The binder covers a helical face of a bacterial RNA polymerase sigma-70 region 4 domain-containing protein, where a patch of aromatic and aliphatic side chains lies among charged ones. All structures and effects on binding described here are computed estimates, untested by experiment.

Target sequence: MQKWEEIEQKKEYLKGYIKAKNREALIKDQIQQLRLDTMFPALQGDGMPRGSSQKDLSDYTAKIESLMEELKKEWVESVIRYERIRKAINKMNDEQEKEALTRYYILREKWKEIKNKMGVSEAKLYRIYDRALENFEIL

Starting binder, a 69-residue miniprotein: SEEQEIKDAIDVAIAIVKPEAPKMTPEERRQVQSQTDALRKVRNDEGLSVKEKVKALEDYADFVIRLLN

A model of the two together, with the target as the first chain:
């Protein structure tokens, strides 16, 4: 395996928590939107509230339950990814490398915020990050 | 080990839920504490399999997700 492929595998492993949290947020937004659409059909340009049928209420309930099940699955995935990633980062020796990876992949901070909190230049942060990826070992 | 991984995941789940307390009523906080205590007992029970501990974590997740959403 070439070095650039190893780095990409490490990034993919590290992104697991970020991805799970992003999908959780999207599912929460879908639940909220479905609730709003069902409660306030007039906001959809309908003009008048409409009575619900038993089938419409059943369809709504089934959709909400399906989204809740997906949300639970993503939450459990995020818990598992959080633990694995945090453990792998904590095995590293260099404190700046551990902090950079933790802030980016666990705390999900933006690069400007990480740079400022670590007290380093943007250029130095990128060098720390590059070294961190080289030294990171997938568990 | 697989068992240590699920124990660690349980610990993370409990830690992640703790800051959600301000979103809960006092009654909901009592329910969450009861579920958290039950999950901790499962975590610490050496007689329970990995599969049983995973099931307990999933049940805890279902409870928390439905309470908060």
């Amino acid at each position: 395996m070439q070095k650039w492929e190893e780095i990409e595998q490490k990034k993919e492993y590290l992104k697991g928590y970020i991805k799970a949290k992003n999908r959780e947020a999207l599912i929460k937004d879908q639940i909220q939107q479905l609730r709003l659409d069902t409660m306030f059909p007039a906001l959809q340009g309908d003009g008048m509230p409409r009575g619900s049928s038993q089938k419409d209420l059943s369809d709504y309930t089934a959709k909400i339950e399906s989204l809740m099940e997906e949300l639970k699955k993503e939450w459990v995935e995020s818990v598992i990814r959080y633990e694995r990633i945090r453990k792998a980062i904590n095995k590293m020796n260099d404190e700046q490398e551990k902090e950079a990876l933790t802030r980016y992949y666990i705390l999900r901070e933006k690069w400007k915020e990480i740079k400022n909190k670590m007290g380093v230049s943007e250029a130095k942060l990128y060098r720390i990050y590059d070294r961190a990826l080289e030294n990171f070992e997938i568990l | 080990s697989e068992e240590q991984e699920i124990k660690d995941a349980i610990d993370v789940a409990i830690a992640i839920v703790k800051p959600e307390a301000p979103k809960m009523t006092p009654e909901e906080r009592r329910q969450v504490q009861s579920q958290t205590d039950a999950l901790r007992k499962v975590r610490n029970d050496e007689g329970l399999s990995v599969k049983e501990k995973v099931k307990a974590l999933e049940d805890y997740a279902d409870f928390v997700i439905r309470l908060l959403n």

The binder's first helix lies along the target's W75, V79, Y82 and E83. Its third helix and the tail beyond it cover the target's M68, L71, K72 and the same W75.

## Variant 1: A13F + N69Q

Introducing A13F + N69Q lowers the binder's predicted affinity. In the first helix, F13 keeps alanine's contacts with the target's W75 and V79 and adds V76, but the binder's I16 loses W75. At the tail, Q69 still hydrogen-bonds to the target's R35 but leaves L71. Although some contacts form elsewhere, the ring may be displacing its neighbors, or the tail may fit less well.

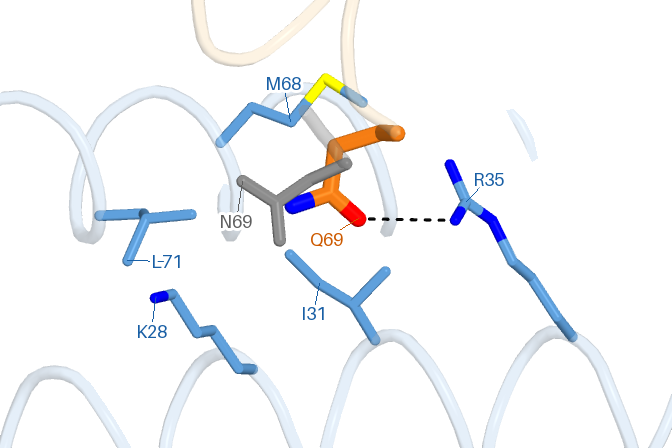
N69Q near the target's R35, M68 and L71, with the old side chain gray, the new one orange and target residues blue. Throughout, dashed lines are the polar contacts of just the one model drawn; a bond that most other predictions lack is treated as absent in the text.

## Variant 2: D8M + R66A

With D8M + R66A, predicted binding falls sharply from the starting level. In the first helix, D8 forms a salt bridge with the target's K87, and in the third, R66 forms one with the target's E65. Neither replacement can pair with a charge, and the variant finds no reliable placement. Either change could be responsible.

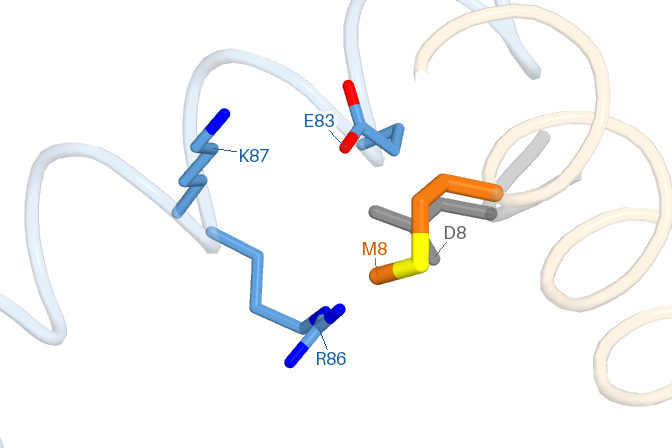
D8M beside the target's E83, R86 and K87.

## Variant 3: I16T + A61V

The computed effect of I16T + A61V is a large reduction in binding. Both original residues touch the target's W75, from different helices, and I16 also meets V79. Threonine offers less nonpolar surface, while valine may crowd the tryptophan. The modeled complex is too uncertain to distinguish these explanations.

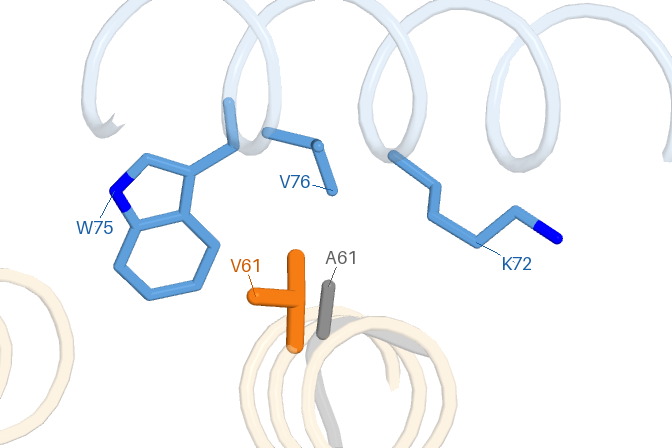
A61V with the target's K72, W75 and V76.

## Variant 4: A13Y + I65F

Judged against the starting design, A13Y + I65F is expected to bind far more weakly. A13 sits against the target's W75 and V79, and the binder's I65 against L71, K72 and W75. No dependable arrangement emerges, perhaps because two new rings are too much bulk around the tryptophan.

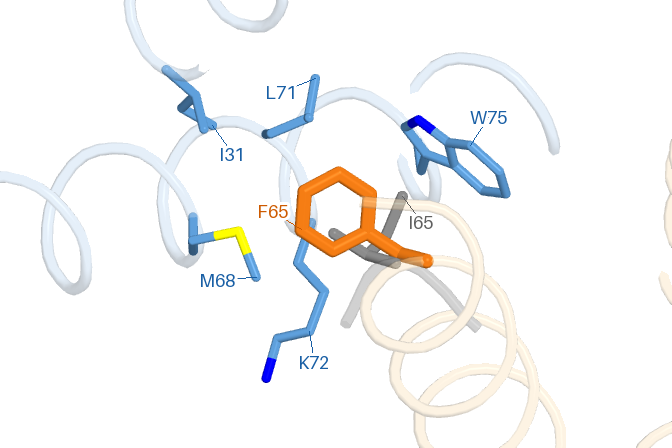
I65F among the target's I31, M68, L71, K72 and W75.

## Variant 5: V12S + D62A

When V12S + D62A is introduced, predicted binding declines. V12 spans the target's V79, Y82 and E83, whereas the smaller, polar serine keeps only Y82. In the third helix, A62 just grazes the target's K72, which aspartate rested against, and the binder's R66 loses its salt bridge. Thinner coverage at both sites plausibly explains the decline.

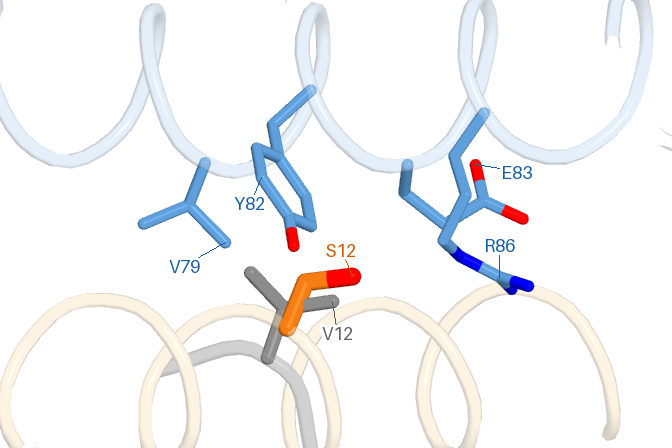
V12S facing the target's V79, Y82, E83 and R86.

## Variant 6: A61L

A61L on its own greatly weakens predicted binding. Alanine's methyl group lies directly against the target's W75, and with leucine there the binder cannot be placed with confidence. Together with the earlier valine, this suggests there is little room between the third helix and the ring.

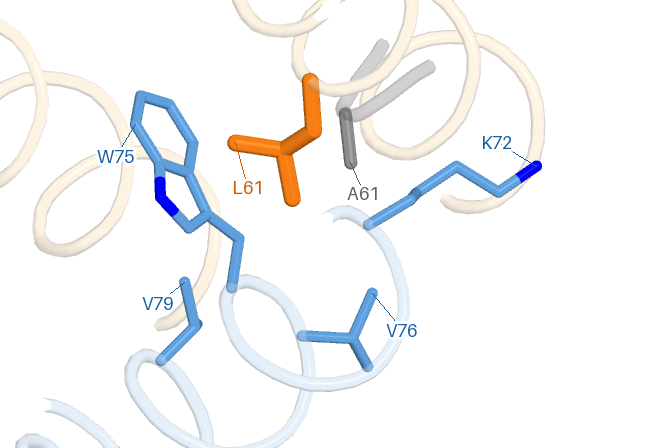
A61L next to the target's K72, W75, V76 and V79.

## Variant 7: D8I

Introducing D8I causes a large drop in predicted affinity. Aspartate pairs with the target's K87 but also lies close to the like-charged E83. Isoleucine removes attraction and repulsion alike, and the binding mode becomes uncertain. I infer that a nonpolar side chain suits these charged surroundings poorly.

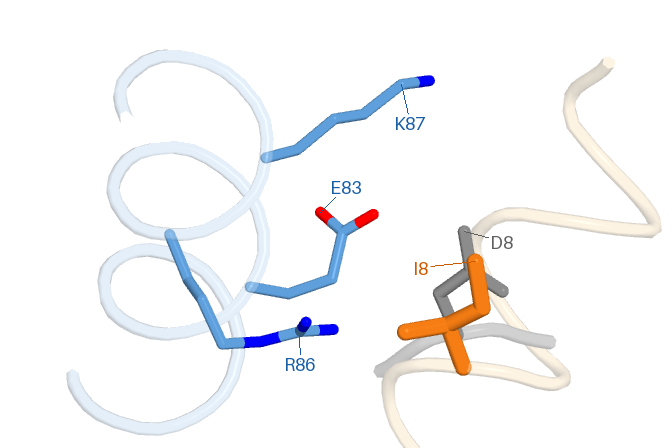
D8I beside the target's E83, R86 and K87.

## Variant 8: D8W + D62L

For D8W + D62L, computed binding moves steeply downward. These aspartates face the target's K87 and K72 respectively, and their hydrophobic replacements leave no trustworthy complex to inspect. That fits the other nonpolar residues tried at position 8, but says little about L62 itself.

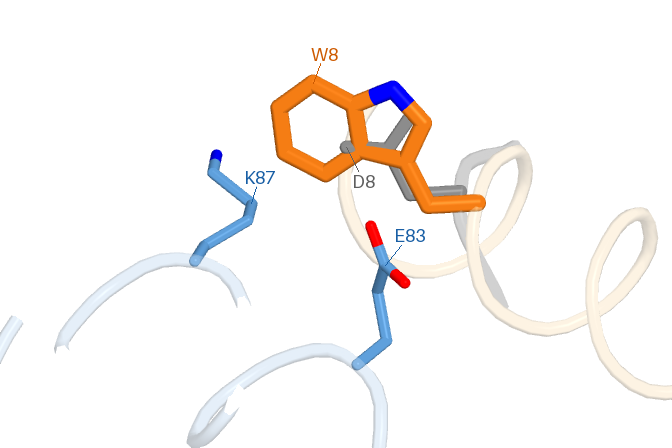
D8W with the target's E83 and K87.

## Variant 9: E5F + A9I

Against the starting design, E5F + A9I improves predicted binding. In the first helix, A9 only skims the target's V79 and E83, whereas I9 settles against I80 and E83. E5 had no consistent partner, and F5 just brushes the target's I80 and R84. Isoleucine filling spare room is the likelier explanation, though the changes are not separated. Both carry forward into the best design so far.

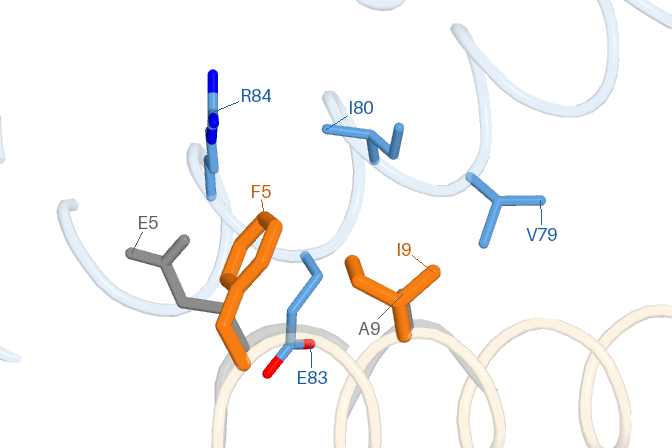
A9I + E5F along the target's V79, I80, E83 and R84.

## Variant 10: I9M + E58R

The predicted effect of I9M + E58R, relative to the best design so far, is weaker binding. Methionine keeps the target's I80 but trades E83 for V79. In the third helix, E58's faint contact with the target's K72 disappears with arginine, and the binder's D62 pairs with that lysine. Methionine's flexibility or the charge reversal may cost more than the new contacts return.

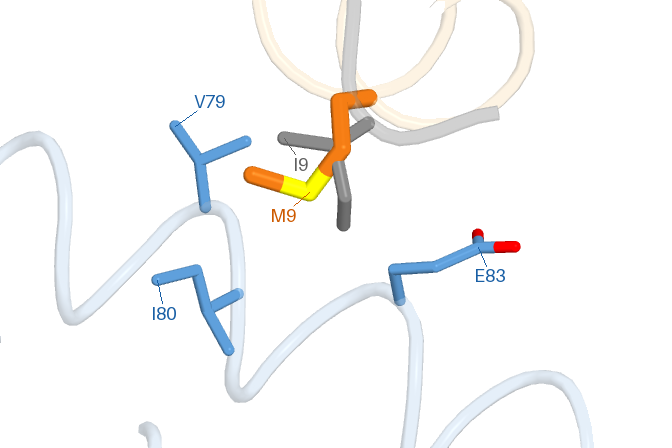
I9M against the target's V79, I80 and E83.

## Variant 11: E58K + I65K

When E58K + I65K enters the best design so far, predicted binding deteriorates severely. The binder's I65 normally nestles among the target's L71, K72 and W75. Lysine would bring a charge into that largely nonpolar site, while K58 adds another near the target's K72. These explanations are tentative, since the variant has no well-defined position on the target.

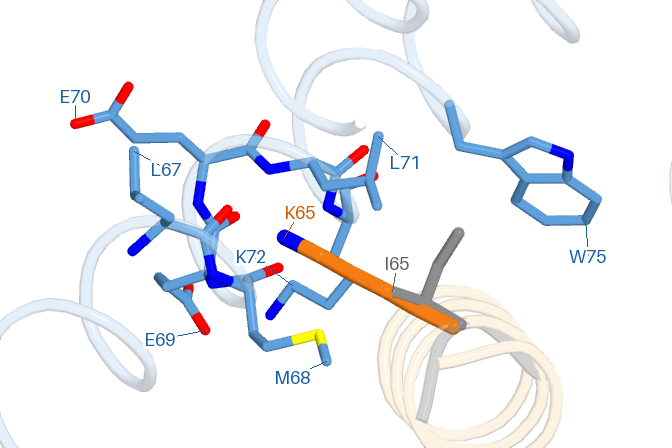
I65K, with the variant laid onto the earlier design's pose, near the target's M68, L71, K72 and W75.

## Variant 12: A13G + R66D

With A13G + R66D, binding is expected to be much weaker. Lacking alanine's methyl group, G13 hardly reaches the target's W75 and V79, and glycine also tends to destabilize helices. D66 gives up the salt bridge to the target's E65 and only brushes M68. A new bridge from the binder's D62 to the target's K72 apparently cannot compensate.

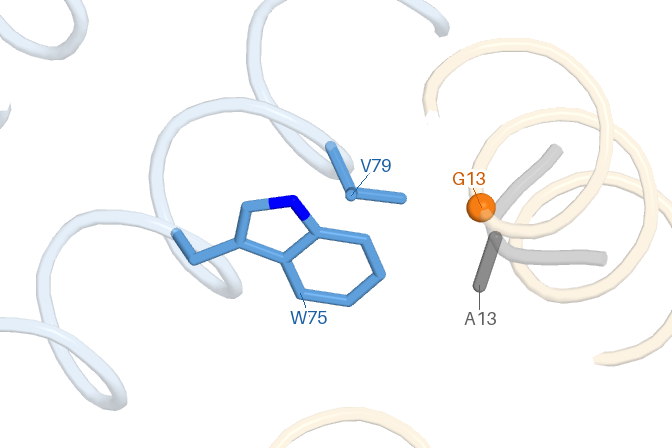
A13G opposite the target's W75 and V79.

## Variant 13: D8E + I9M

Introducing D8E + I9M strongly decreases predicted affinity. The longer glutamate keeps both the salt bridge to the target's K87 and the like-charge encounter with E83. M9 again shifts from the target's E83 toward V79 while retaining I80. These modest differences do not explain so large a loss.

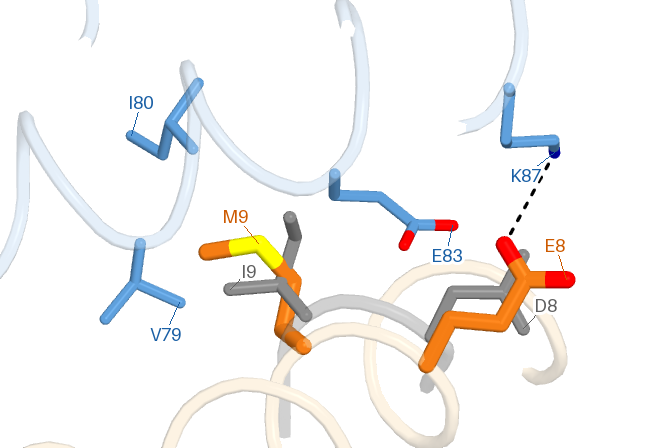
D8E + I9M beside the target's V79, I80, E83 and K87.

## Variant 14: R66Q

R66Q alone sends predicted binding downward. Neutral glutamine loses the salt bridge to the target's E65 and makes only glancing contact with M68. The binder's D62 gains a bridge to the target's K72, and the binder's I65 reaches M68, yet the balance is unfavorable. Arginine's charge and reach seem useful here, consistent with the variants carrying alanine and aspartate.

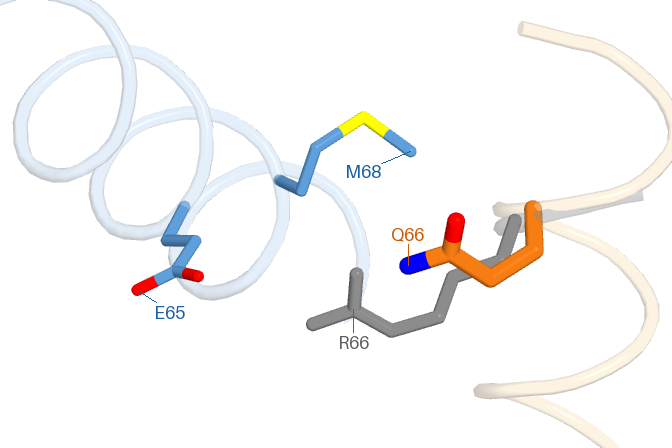
R66Q near the target's E65 and M68.

## Variant 15: F5D + I65F

Compared with the best design so far, F5D + I65F is predicted to bind far less well. D5 exchanges light contact with the target's I80 and R84 for a salt bridge to K87, and F65 touches the same L71, K72 and W75 as isoleucine. The contacts do not account for the loss, although both variants containing F65 fare badly, which raises doubts about the ring's fit.

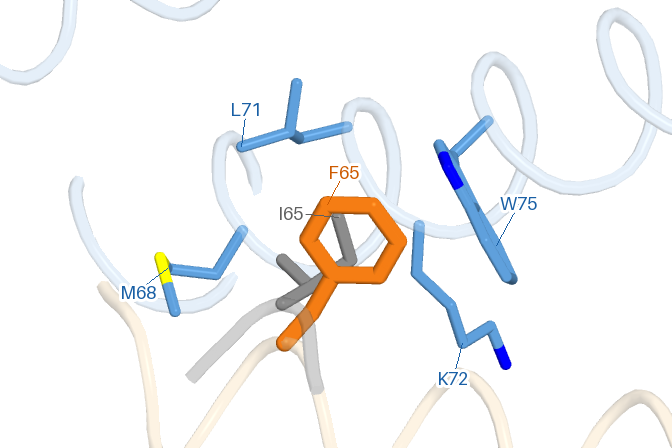
I65F among the target's M68, L71, K72 and W75.

## Variant 16: F5E + D8N

The computed effect of F5E + D8N is a large improvement over the best design so far. Position 5 returns to glutamate, which now forms a salt bridge with the target's R84 where phenylalanine made scant contact. N8 gives up the bridge to the target's K87 but hydrogen-bonds to E83, replacing a like-charge encounter.

Asparagine is about aspartate's size, so it probably relieves repulsion while staying short and polar. The K87 bridge thus appears dispensable. Neither change is isolated, and both are kept alongside I9.

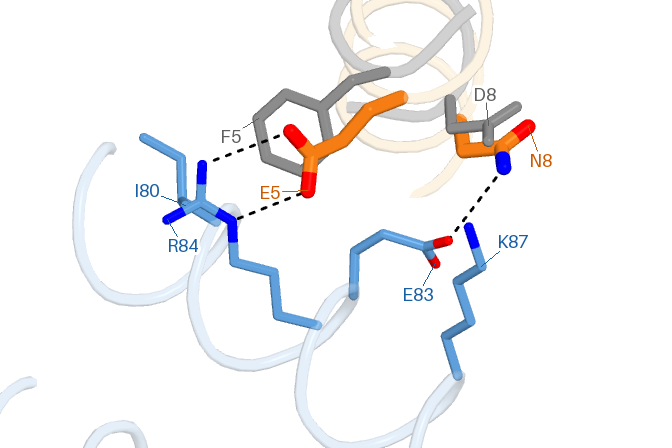
D8N + F5E with the target's I80, E83, R84 and K87.

## Variant 17: I16F

When I16F is added to the best design so far, predicted binding improves. By this stage I16 touches only the target's W75, whereas phenylalanine reaches Y17, W75, V79 and Y82. This part of the first helix apparently faces an aromatic patch broad enough for a ring, which would also fit the poor showing of the variant with threonine here. The change is kept.

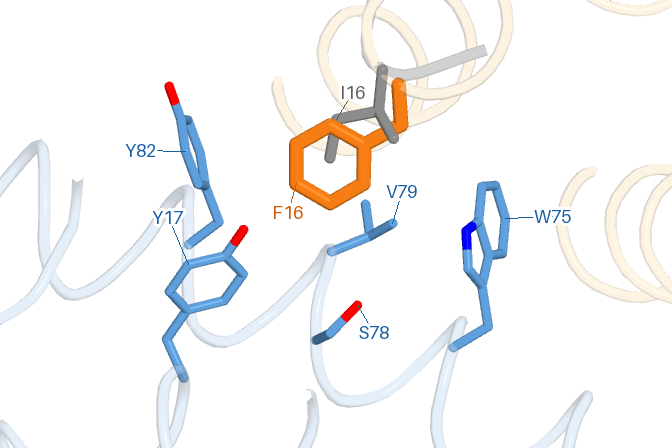
I16F among the target's Y17, W75, S78, V79 and Y82.

## What this target wants from a binder

The best design overall differs from the start by D8N + A9I + I16F. It has a confidently modeled interface and far better predicted binding.

Final binder: SEEQEIKNIIDVAIAFVKPEAPKMTPEERRQVQSQTDALRKVRNDEGLSVKEKVKALEDYADFVIRLLN

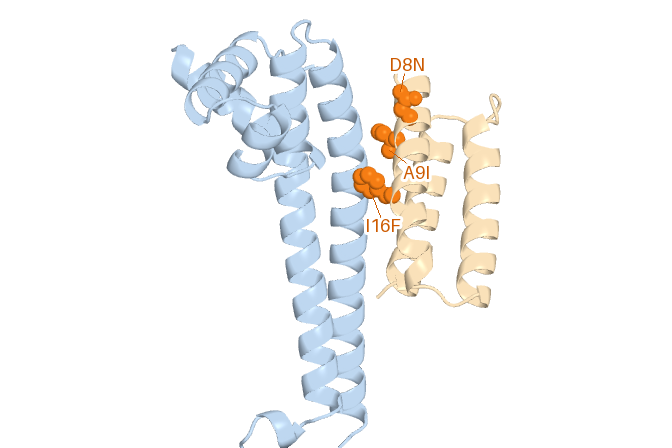
The whole final complex, with the target pale blue, the binder pale orange and side chains that differ from the start as orange spheres.

The predictions favor nonpolar side chains of carefully matched size around the target's W75 and V79. The binder's A13 and A61 supply small ones, V12, V17 and I65 medium branched ones, and F16 a ring that extends to the target's Y17 and Y82. Further along, the binder's I9 covers the target's I80.

Around this core, they favor complementary polar groups: the binder's E5 opposite the target's R84, N8 opposite E83, and R66 opposite E65. The binder's D62 stays against the target's K72, and its N69 keeps a backbone hydrogen bond to the target's R35.

The clearest things to avoid, judging from single changes, are leucine at binder position 61, isoleucine at 8 and loss of arginine at 66. Paired changes argue more tentatively against other long or nonpolar residues at 8, methionine at 9, serine at 12, glycine or rings at 13, threonine at 16, positive charge at 58, and lysine or phenylalanine at 65.